# Designing an antibody against a bacterial helix-turn-helix regulator

The target is a bacterial helix-turn-helix transcriptional regulator: MAANPELEKFGKQLRKLRKTRELSQEKLAELTGLHRTYIGGIERGERNVSLVNIVRLAKALSVSPSELLKQIE

The starting antibody Fv, its heavy (HC) and light (LC) chains each numbered sequentially: VH: EVQLVQSGAEVKKPGSSVKVSCKASGGTFDYHIVSWVRQAPGQGLEWMGGIYVSLGKANYAQKFQGRVTITADESTSTAYMELSSLRSEDTAVYYCARRGDSRWFLGSWGQGTLVTVSS VL: NFMLTQPHSVSESPGKTVTISCTRSSGSISSYFVYWYQQRPGSAPTTVIYRSNKRASGVPDRFSGSIDSSSNSASLTISGLKTEDEADYYCQSIDSDKDVVVFGGGTKLTVL

Here is the predicted structure of the unmutated complex.
Amino acid sequence: MAANPELEKFGKQLRKLRKTRELSQEKLAELTGLHRTYIGGIERGERNVSLVNIVRLAKALSVSPSELLKQIE
Amino acid sequence: EVQLVQSGAEVKKPGSSVKVSCKASGGTFDYHIVSWVRQAPGQGLEWMGGIYVSLGKANYAQKFQGRVTITADESTSTAYMELSSLRSEDTAVYYCARRGDSRWFLGSWGQGTLVTVSS
Amino acid sequence: NFMLTQPHSVSESPGKTVTISCTRSSGSISSYFVYWYQQRPGSAPTTVIYRSNKRASGVPDRFSGSIDSSSNSASLTISGLKTEDEADYYCQSIDSDKDVVVFGGGTKLTVL
């Protein structure tokens, strides 16, 4: 289901953090080893991201994993 | 507050190498970027490169590519910059800086390390 | 790669306002944030402005940053000048897709 509130909140937070770090989806993909379309899907709330990938994203964004999850609480 | 404490001043001969350390006190480099910036006497700030500490991925200014190596040790919260093939033009104060929540925002700076290259 | 050009020096009287420019040679100034650093003699730089227009913690509200896309430049504006504002000021910007970080040449501010 595309209308999952947790996935939407995570996706918005990911997009916000990526933009404040001045990263394109392409550059974030390069840093994480993930595909750009996967990152786009996460940001649109369309993909259920794994814990391993949350940590990978956090390392590339230079934030703790908890900051990525901040809006879900 | 995080304090960045750098190793002491060094005097080096041309052609040698120098390795400067930068230790976080009261904090960590985990999930941070550490940048190295130098300043020759009477000159401006010059970015040398940086490292995504938790990724272990370094990037370098083109001017220094091939001469500089930037590393970090998460277990000791210490970053290192090694500059090889030293010349007199490399005489400068070398700063480490930890980026806050952004890879390009330099929020905390070390005290600087003077490296003098003289024959 | 791009360059950031600043005036070599500026001066103004206490209580007045000064503006320090930072002009980007290629690419748009608006594509990436601009940062401003203050450096007093013998000291490490400190951040005064981040994300183009946000003051760092502890920085007085008389410091402000702005972007002018038409001149492809950023500005640091210091109103109500005090003698303690005498320092060198550096702008900084990036191109993150090319992993390039560039500082401006620096501006010496004298408060007469």

All structures and binding effects described here are computed predictions rather than measurements.

## The loops around target Ser62, Lys59 and Glu22

What happens on changing HC His32 to Met, where the histidine grazes target Ser62?

Prediction: The calculation disfavors this mutant. Methionine makes no lasting contact, and neighboring HC Tyr31 loses its packing against target Ala58, Lys59 and Pro65, a plausible cause.

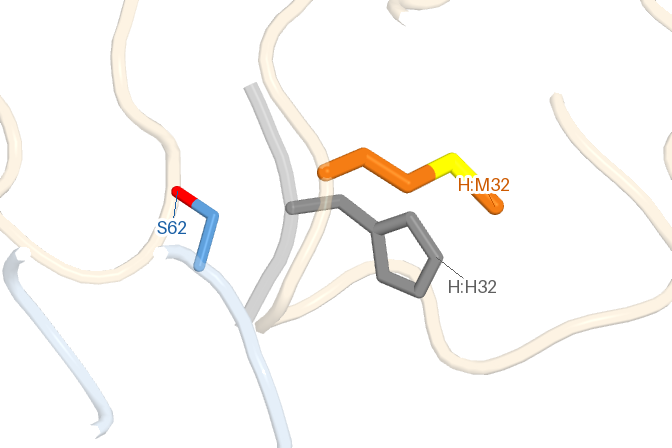
HC His32 to Met beside target Ser62, with the old side chain gray, the new one orange and the target blue. The close-ups each come from a single predicted structure, whose polar contacts are dashed; the discussion ignores those that don't recur across predictions.

What about HC Ser54 to Glu, LC Phe33 to Thr and LC Ile94 to Arg? The serine touches target Lys59, the phenylalanine target Thr20 and Glu22, and the isoleucine Glu22.

Prediction: A much weaker binder is expected. No reliable complex emerges, so contacts cannot explain why.

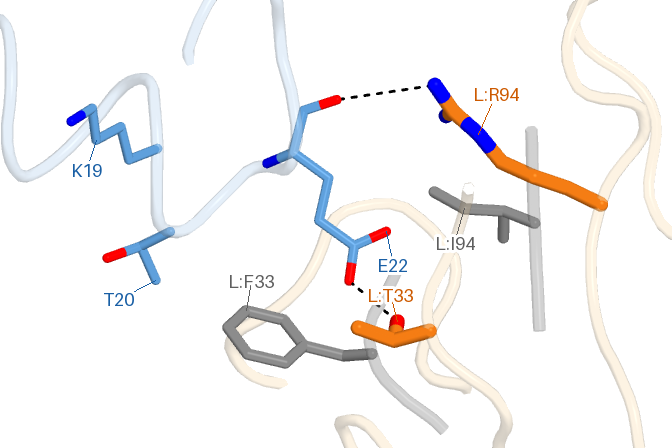
LC Phe33 to Thr and Ile94 to Arg near target Thr20 and Glu22.

How do three aromatics fare: HC Ser54 to Tyr, Leu55 to Phe and Asp101 to Tyr? The first two positions cover target Leu31, Lys59 and Ala60, while the aspartate's backbone hydrogen-bonds to target Arg21.

Prediction: They are strongly disfavored, and the antibody cannot be placed with confidence. The rings may be too bulky.

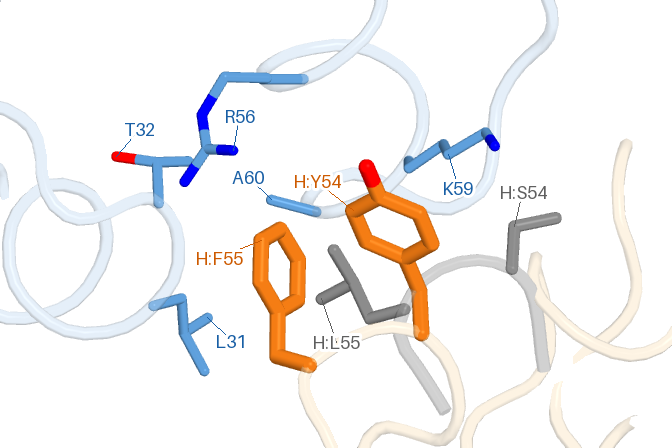
HC Leu55 to Phe and Ser54 to Tyr near target Leu31, Lys59 and Ala60.

What follows from HC Ile33 to Leu, LC Phe33 to Lys and LC Arg51 to Ser? The isoleucine rests against target Ser62, and both LC residues against target Thr20.

Prediction: This is expected to be a far weaker binder, with no dependable binding mode to reveal which substitution matters.

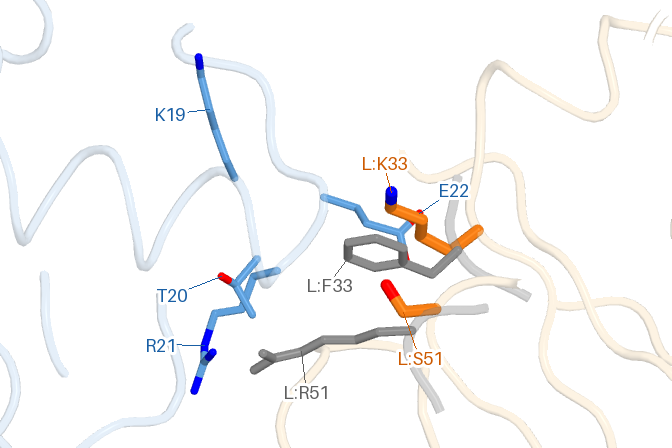
LC Phe33 to Lys and Arg51 to Ser near target Thr20 and Glu22.

And HC Phe29 to Leu, HC Arg99 to Asp and LC Tyr32 to Asn? Only the tyrosine has a steady contact, against target Glu22.

Prediction: The calculation favors this mutant, which becomes the working design. HC Asp99 hydrogen-bonds to target Ser62, LC Asn32 to target Glu22, and HC Ser102 and Arg103 to the target backbone at Thr20 and Arg21. An acid may suit the surroundings of target Arg21 better than another arginine, though no substitution is isolated.

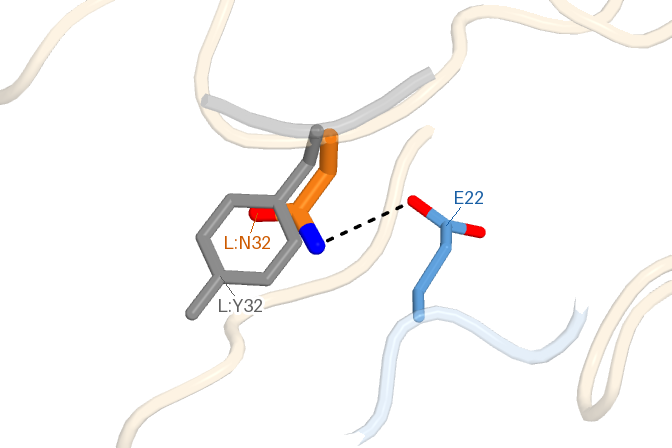
LC Tyr32 to Asn beside target Glu22.

## CDR-H3 and the target stretch from Thr20 to Lys27

What comes of HC Ser102 to Ala, HC Arg103 to Pro and LC Phe33 to Tyr? The HC pair bonds to the target backbone, and the phenylalanine lies against target Thr20 and Glu22.

Prediction: A weaker binder is expected. Both backbone bonds disappear, as does the one from HC Asp99 to target Ser62. Proline still touches target Arg21, but it donates no hydrogen bond and may distort the loop.

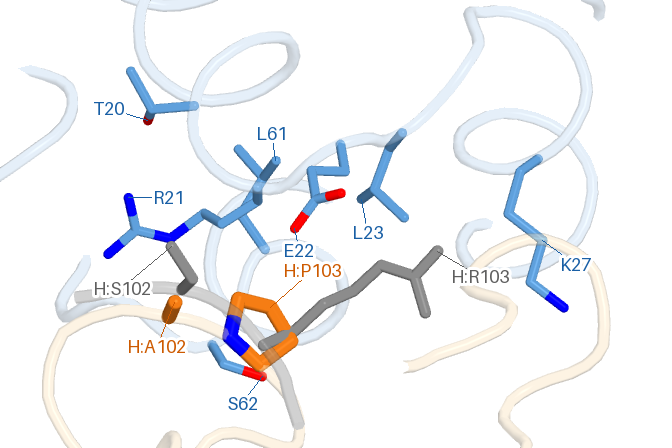
HC Arg103 to Pro and Ser102 to Ala near target Thr20, Arg21 and Leu23.

How about HC Lys57 to Glu, HC Ser102 to Thr and LC Arg51 to His? The lysine leans on target Leu31, and the others contact target Thr20.

Prediction: The combination is disfavored. All three contacts fade, and HC Asp99 and Arg103 lose their hydrogen bonds to the target, suggesting that CDR-H3 sits less well.

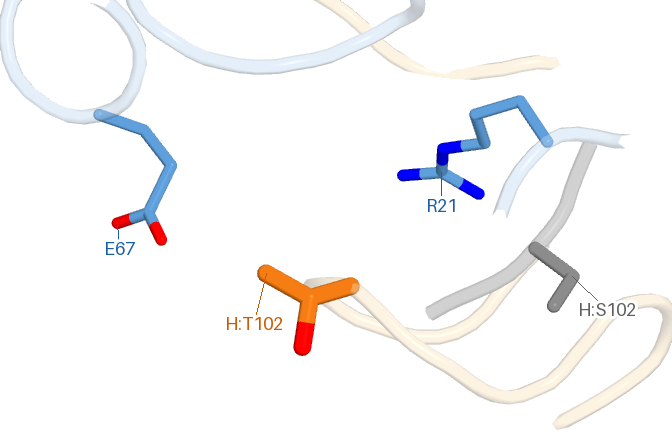
HC Ser102 to Thr near target Arg21 and Glu67, with the old binder laid onto the new pose.

What if HC Arg103 to Trp accompanies LC Asp99 to Gln? The arginine engages target Arg21 and Leu23, while the aspartate brushes target Lys27.

Prediction: The calculation strongly disfavors the pair and finds no trustworthy complex. A rigid indole may not fit where flexible arginine does.

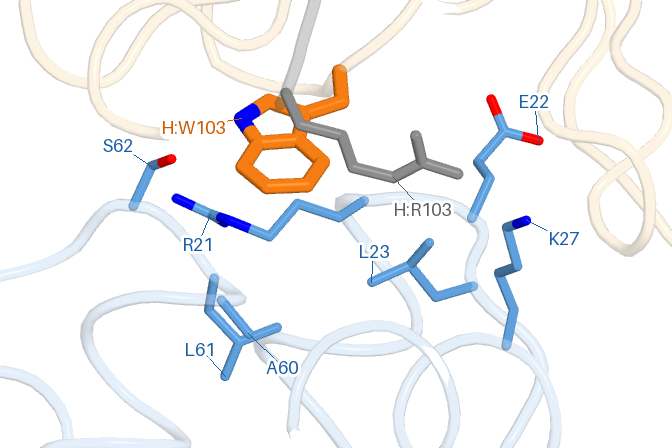
HC Arg103 to Trp near target Arg21, Leu23 and Lys27.

What do LC Asn32 to Tyr and Phe33 to Tyr do, where both existing residues hydrogen-bond to target Glu22?

Prediction: Expected binding is about the same, and the working design stays. LC Tyr32 trades its hydrogen bond for packing, while LC Tyr33 keeps the backbone bond. The asparagine therefore seems dispensable here.

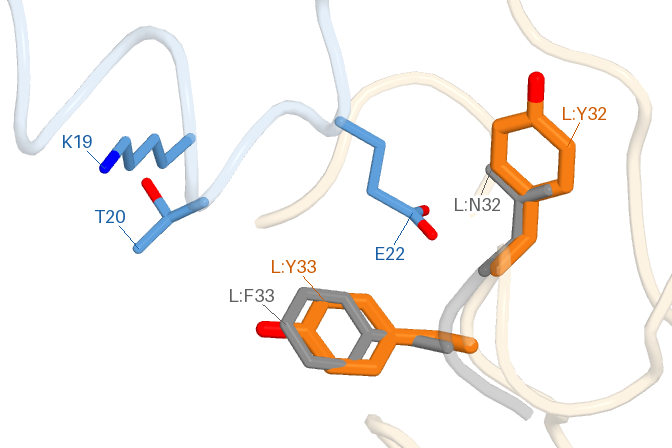
LC Phe33 to Tyr and Asn32 to Tyr near target Thr20 and Glu22.

And HC Gly100 to Ile with Ser102 to Met? The glycine skims target Arg21, and the serine bonds to the backbone of target Thr20.

Prediction: This mutant is neither favored nor disfavored, and is not kept. The serine's bond goes, perhaps offset by new packing of HC Tyr31 against target Val55 and LC Asp99 against target Lys27.

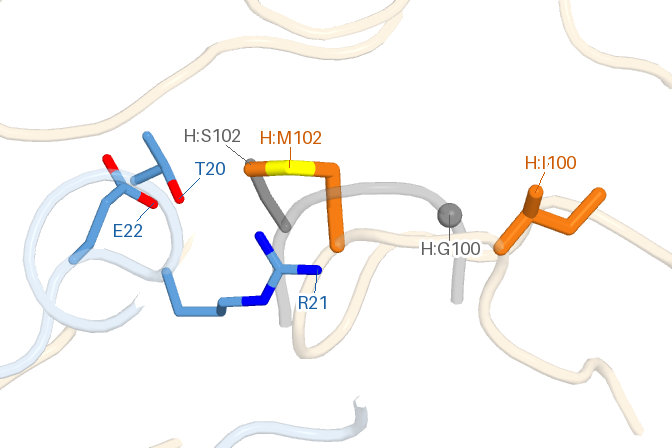
HC Ser102 to Met and Gly100 to Ile near target Thr20, Arg21 and Glu22.

What is the effect of HC Gly107 to Ala, at a position with no persistent target contact?

Prediction: It is expected to be a stronger binder and becomes the working design. Alanine makes no steady contact either, and two contacts elsewhere vanish, so the interface offers no explanation. Restricting a flexible glycine backbone may steady CDR-H3.

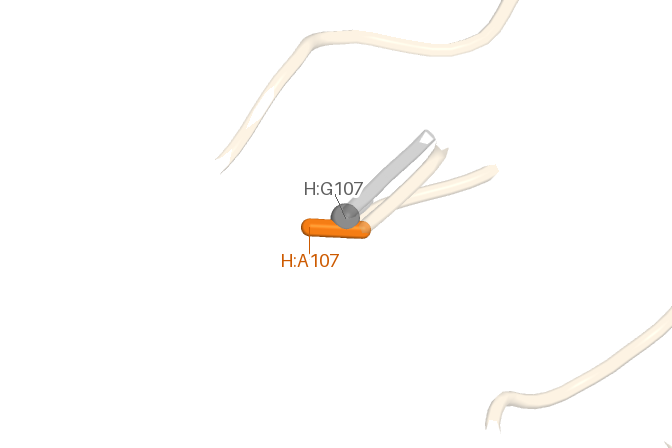
HC Gly107 to Ala, with no target residue close enough to draw.

## CDR-H1 and the target patch from Ala58 to Pro65

How does HC Tyr31 to Val fare alongside LC Asp99 to Leu? The tyrosine covers target Ala58, Lys59, Val63, Ser64 and Pro65, and the aspartate now forms a salt bridge with target Lys27.

Prediction: The mutant is heavily disfavored, with no credible docking. Losing the ring, the charge pair or both could be responsible.

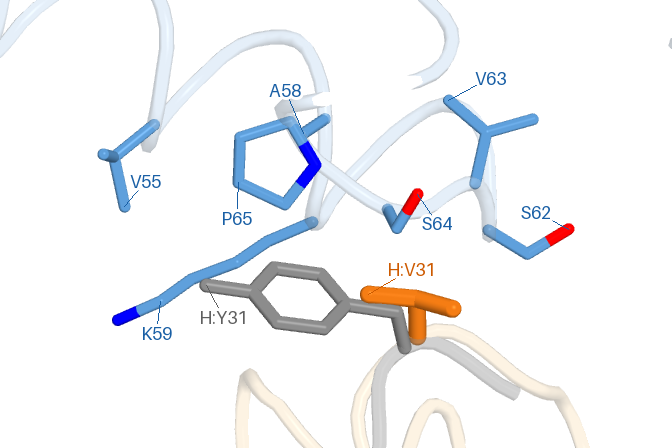
HC Tyr31 to Val, laid onto the earlier pose, near target Ala58, Lys59 and Pro65.

What about HC Tyr31 to Ser alone, over that same patch?

Prediction: A far weaker binder is expected, again without a reliable placement. This single substitution shows that the position matters, probably because a small side chain cannot span the surface that the ring covers.

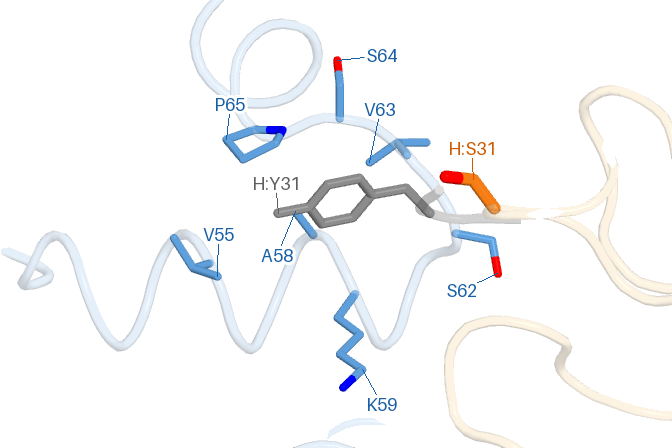
HC Tyr31 to Ser near target Ala58, Lys59 and Pro65.

What happens when HC His32 to Met joins LC Ile94 to Ser? The histidine lightly touches target Ser62, and the isoleucine sits against target Glu22.

Prediction: Favored by the calculation, this becomes the working design. Both new residues only graze the target, but HC Asp99 gains a salt bridge to target Arg21, and the HC Gly100 backbone bonds to the same arginine. The benefit may thus be indirect. HC Met32 alone is disfavored in the starting design, but the background has changed, so neither substitution can take sole credit.

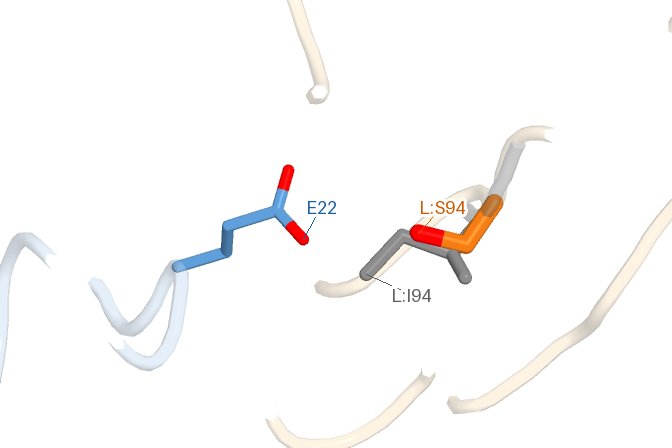
LC Ile94 to Ser beside target Glu22.

## The polar network around target Arg21 and Glu22

What of HC Ser102 to Arg with LC Asn32 to Phe? Both existing residues hydrogen-bond to target Glu22, and the serine also to target Thr20.

Prediction: The calculation strongly disfavors them. HC Arg102 keeps the bond to target Thr20 but brings positive charge close to target Arg21. Both bonds to target Glu22 go, along with one from LC Ser96. Repulsion and lost bonds probably combine.

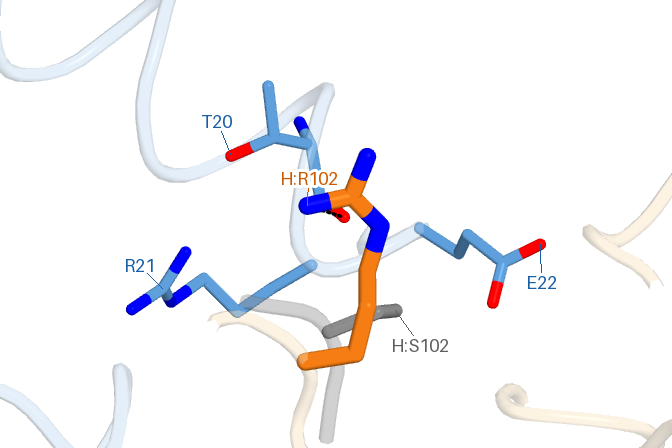
HC Ser102 to Arg near target Thr20, Arg21 and Glu22.

How about HC Ser102 to Ala with Arg103 to Ile, replacing residues that bond along target Thr20, Arg21 and Glu22?

Prediction: A comparable binder is expected, so the working design stands. Alanine nestles against target Glu22, while isoleucine touches target Leu23 and bonds backbone to backbone with target Arg21. With HC Ala102 and LC Tyr33 each tolerated in other combinations, proline looks the likeliest problem in the earlier HC Pro103 mutant.

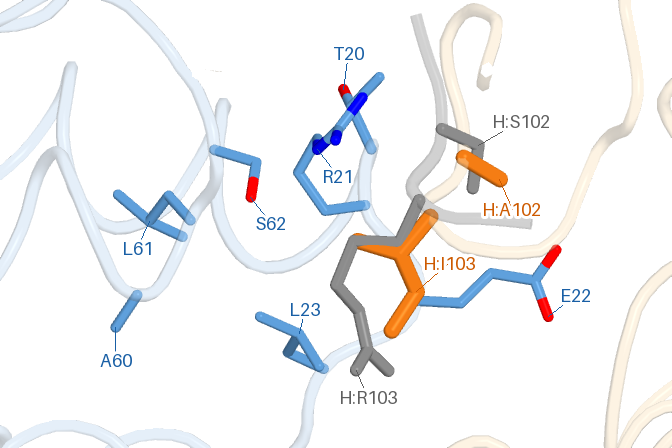
HC Arg103 to Ile and Ser102 to Ala near target Arg21, Glu22 and Leu23.

What results from HC Tyr31 to Trp, HC Asp99 to Ser and LC Ser96 to Arg? The tyrosine covers its patch, the aspartate holds target Arg21 and Ser62, and the serine bonds to target Glu22's backbone.

Prediction: This is expected to be a weaker binder. Tryptophan covers the same residues, but HC Ser99 loses both interactions, and LC Arg96 shifts to target Leu23 and Ser24. The missing salt bridge is a plausible, though unisolated, cause.

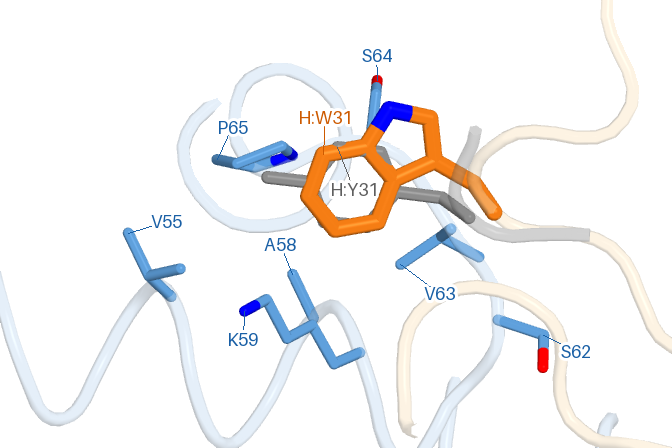
HC Tyr31 to Trp near target Ala58, Lys59 and Pro65.

## The whole interface

The best design carries HC Phe29 to Leu, His32 to Met, Arg99 to Asp and Gly107 to Ala, plus LC Tyr32 to Asn and Ile94 to Ser. It is expected to be a much stronger binder than the start, with a confidently modelled interface.

Its sequence: VH: EVQLVQSGAEVKKPGSSVKVSCKASGGTLDYMIVSWVRQAPGQGLEWMGGIYVSLGKANYAQKFQGRVTITADESTSTAYMELSSLRSEDTAVYYCARDGDSRWFLASWGQGTLVTVSS VL: NFMLTQPHSVSESPGKTVTISCTRSSGSISSNFVYWYQQRPGSAPTTVIYRSNKRASGVPDRFSGSIDSSSNSASLTISGLKTEDEADYYCQSSDSDKDVVVFGGGTKLTVL

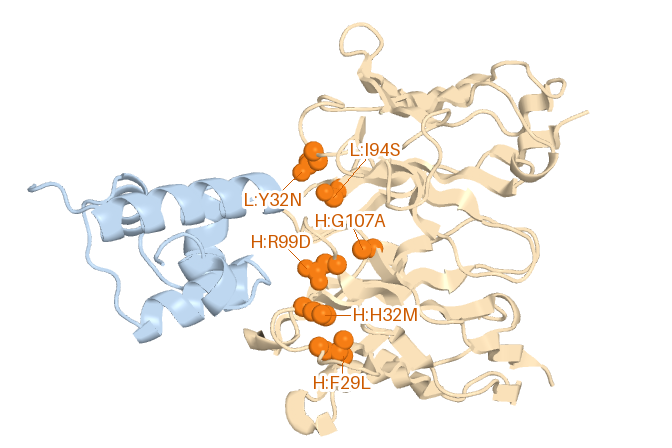
The final complex, target pale blue and binder pale orange, with side chains that differ from the start as orange spheres.

The predictions favor a broad aromatic side chain at HC 31 over the target's Ala58 to Pro65 patch, and alanine over glycine at HC 107. Both preferences rest on single substitutions.

Combined substitutions suggest the rest. The favored design has aspartate at HC 99 for target Arg21 and Ser62, and at LC 99 for target Lys27. An aromatic at LC 33 and serine at LC 96 flank target Glu22, while HC Tyr52, Ser54 and Leu55 cover target Leu31 and Lys59. LC 32, HC 102 and HC 103 can trade side-chain hydrogen bonds for packing.

The calculation disfavors small residues at HC 31. More tentatively, it argues against positive charge at HC 102, proline or tryptophan at HC 103, losing the ring at LC 33, and placing aromatics together at HC 54, 55 and 101.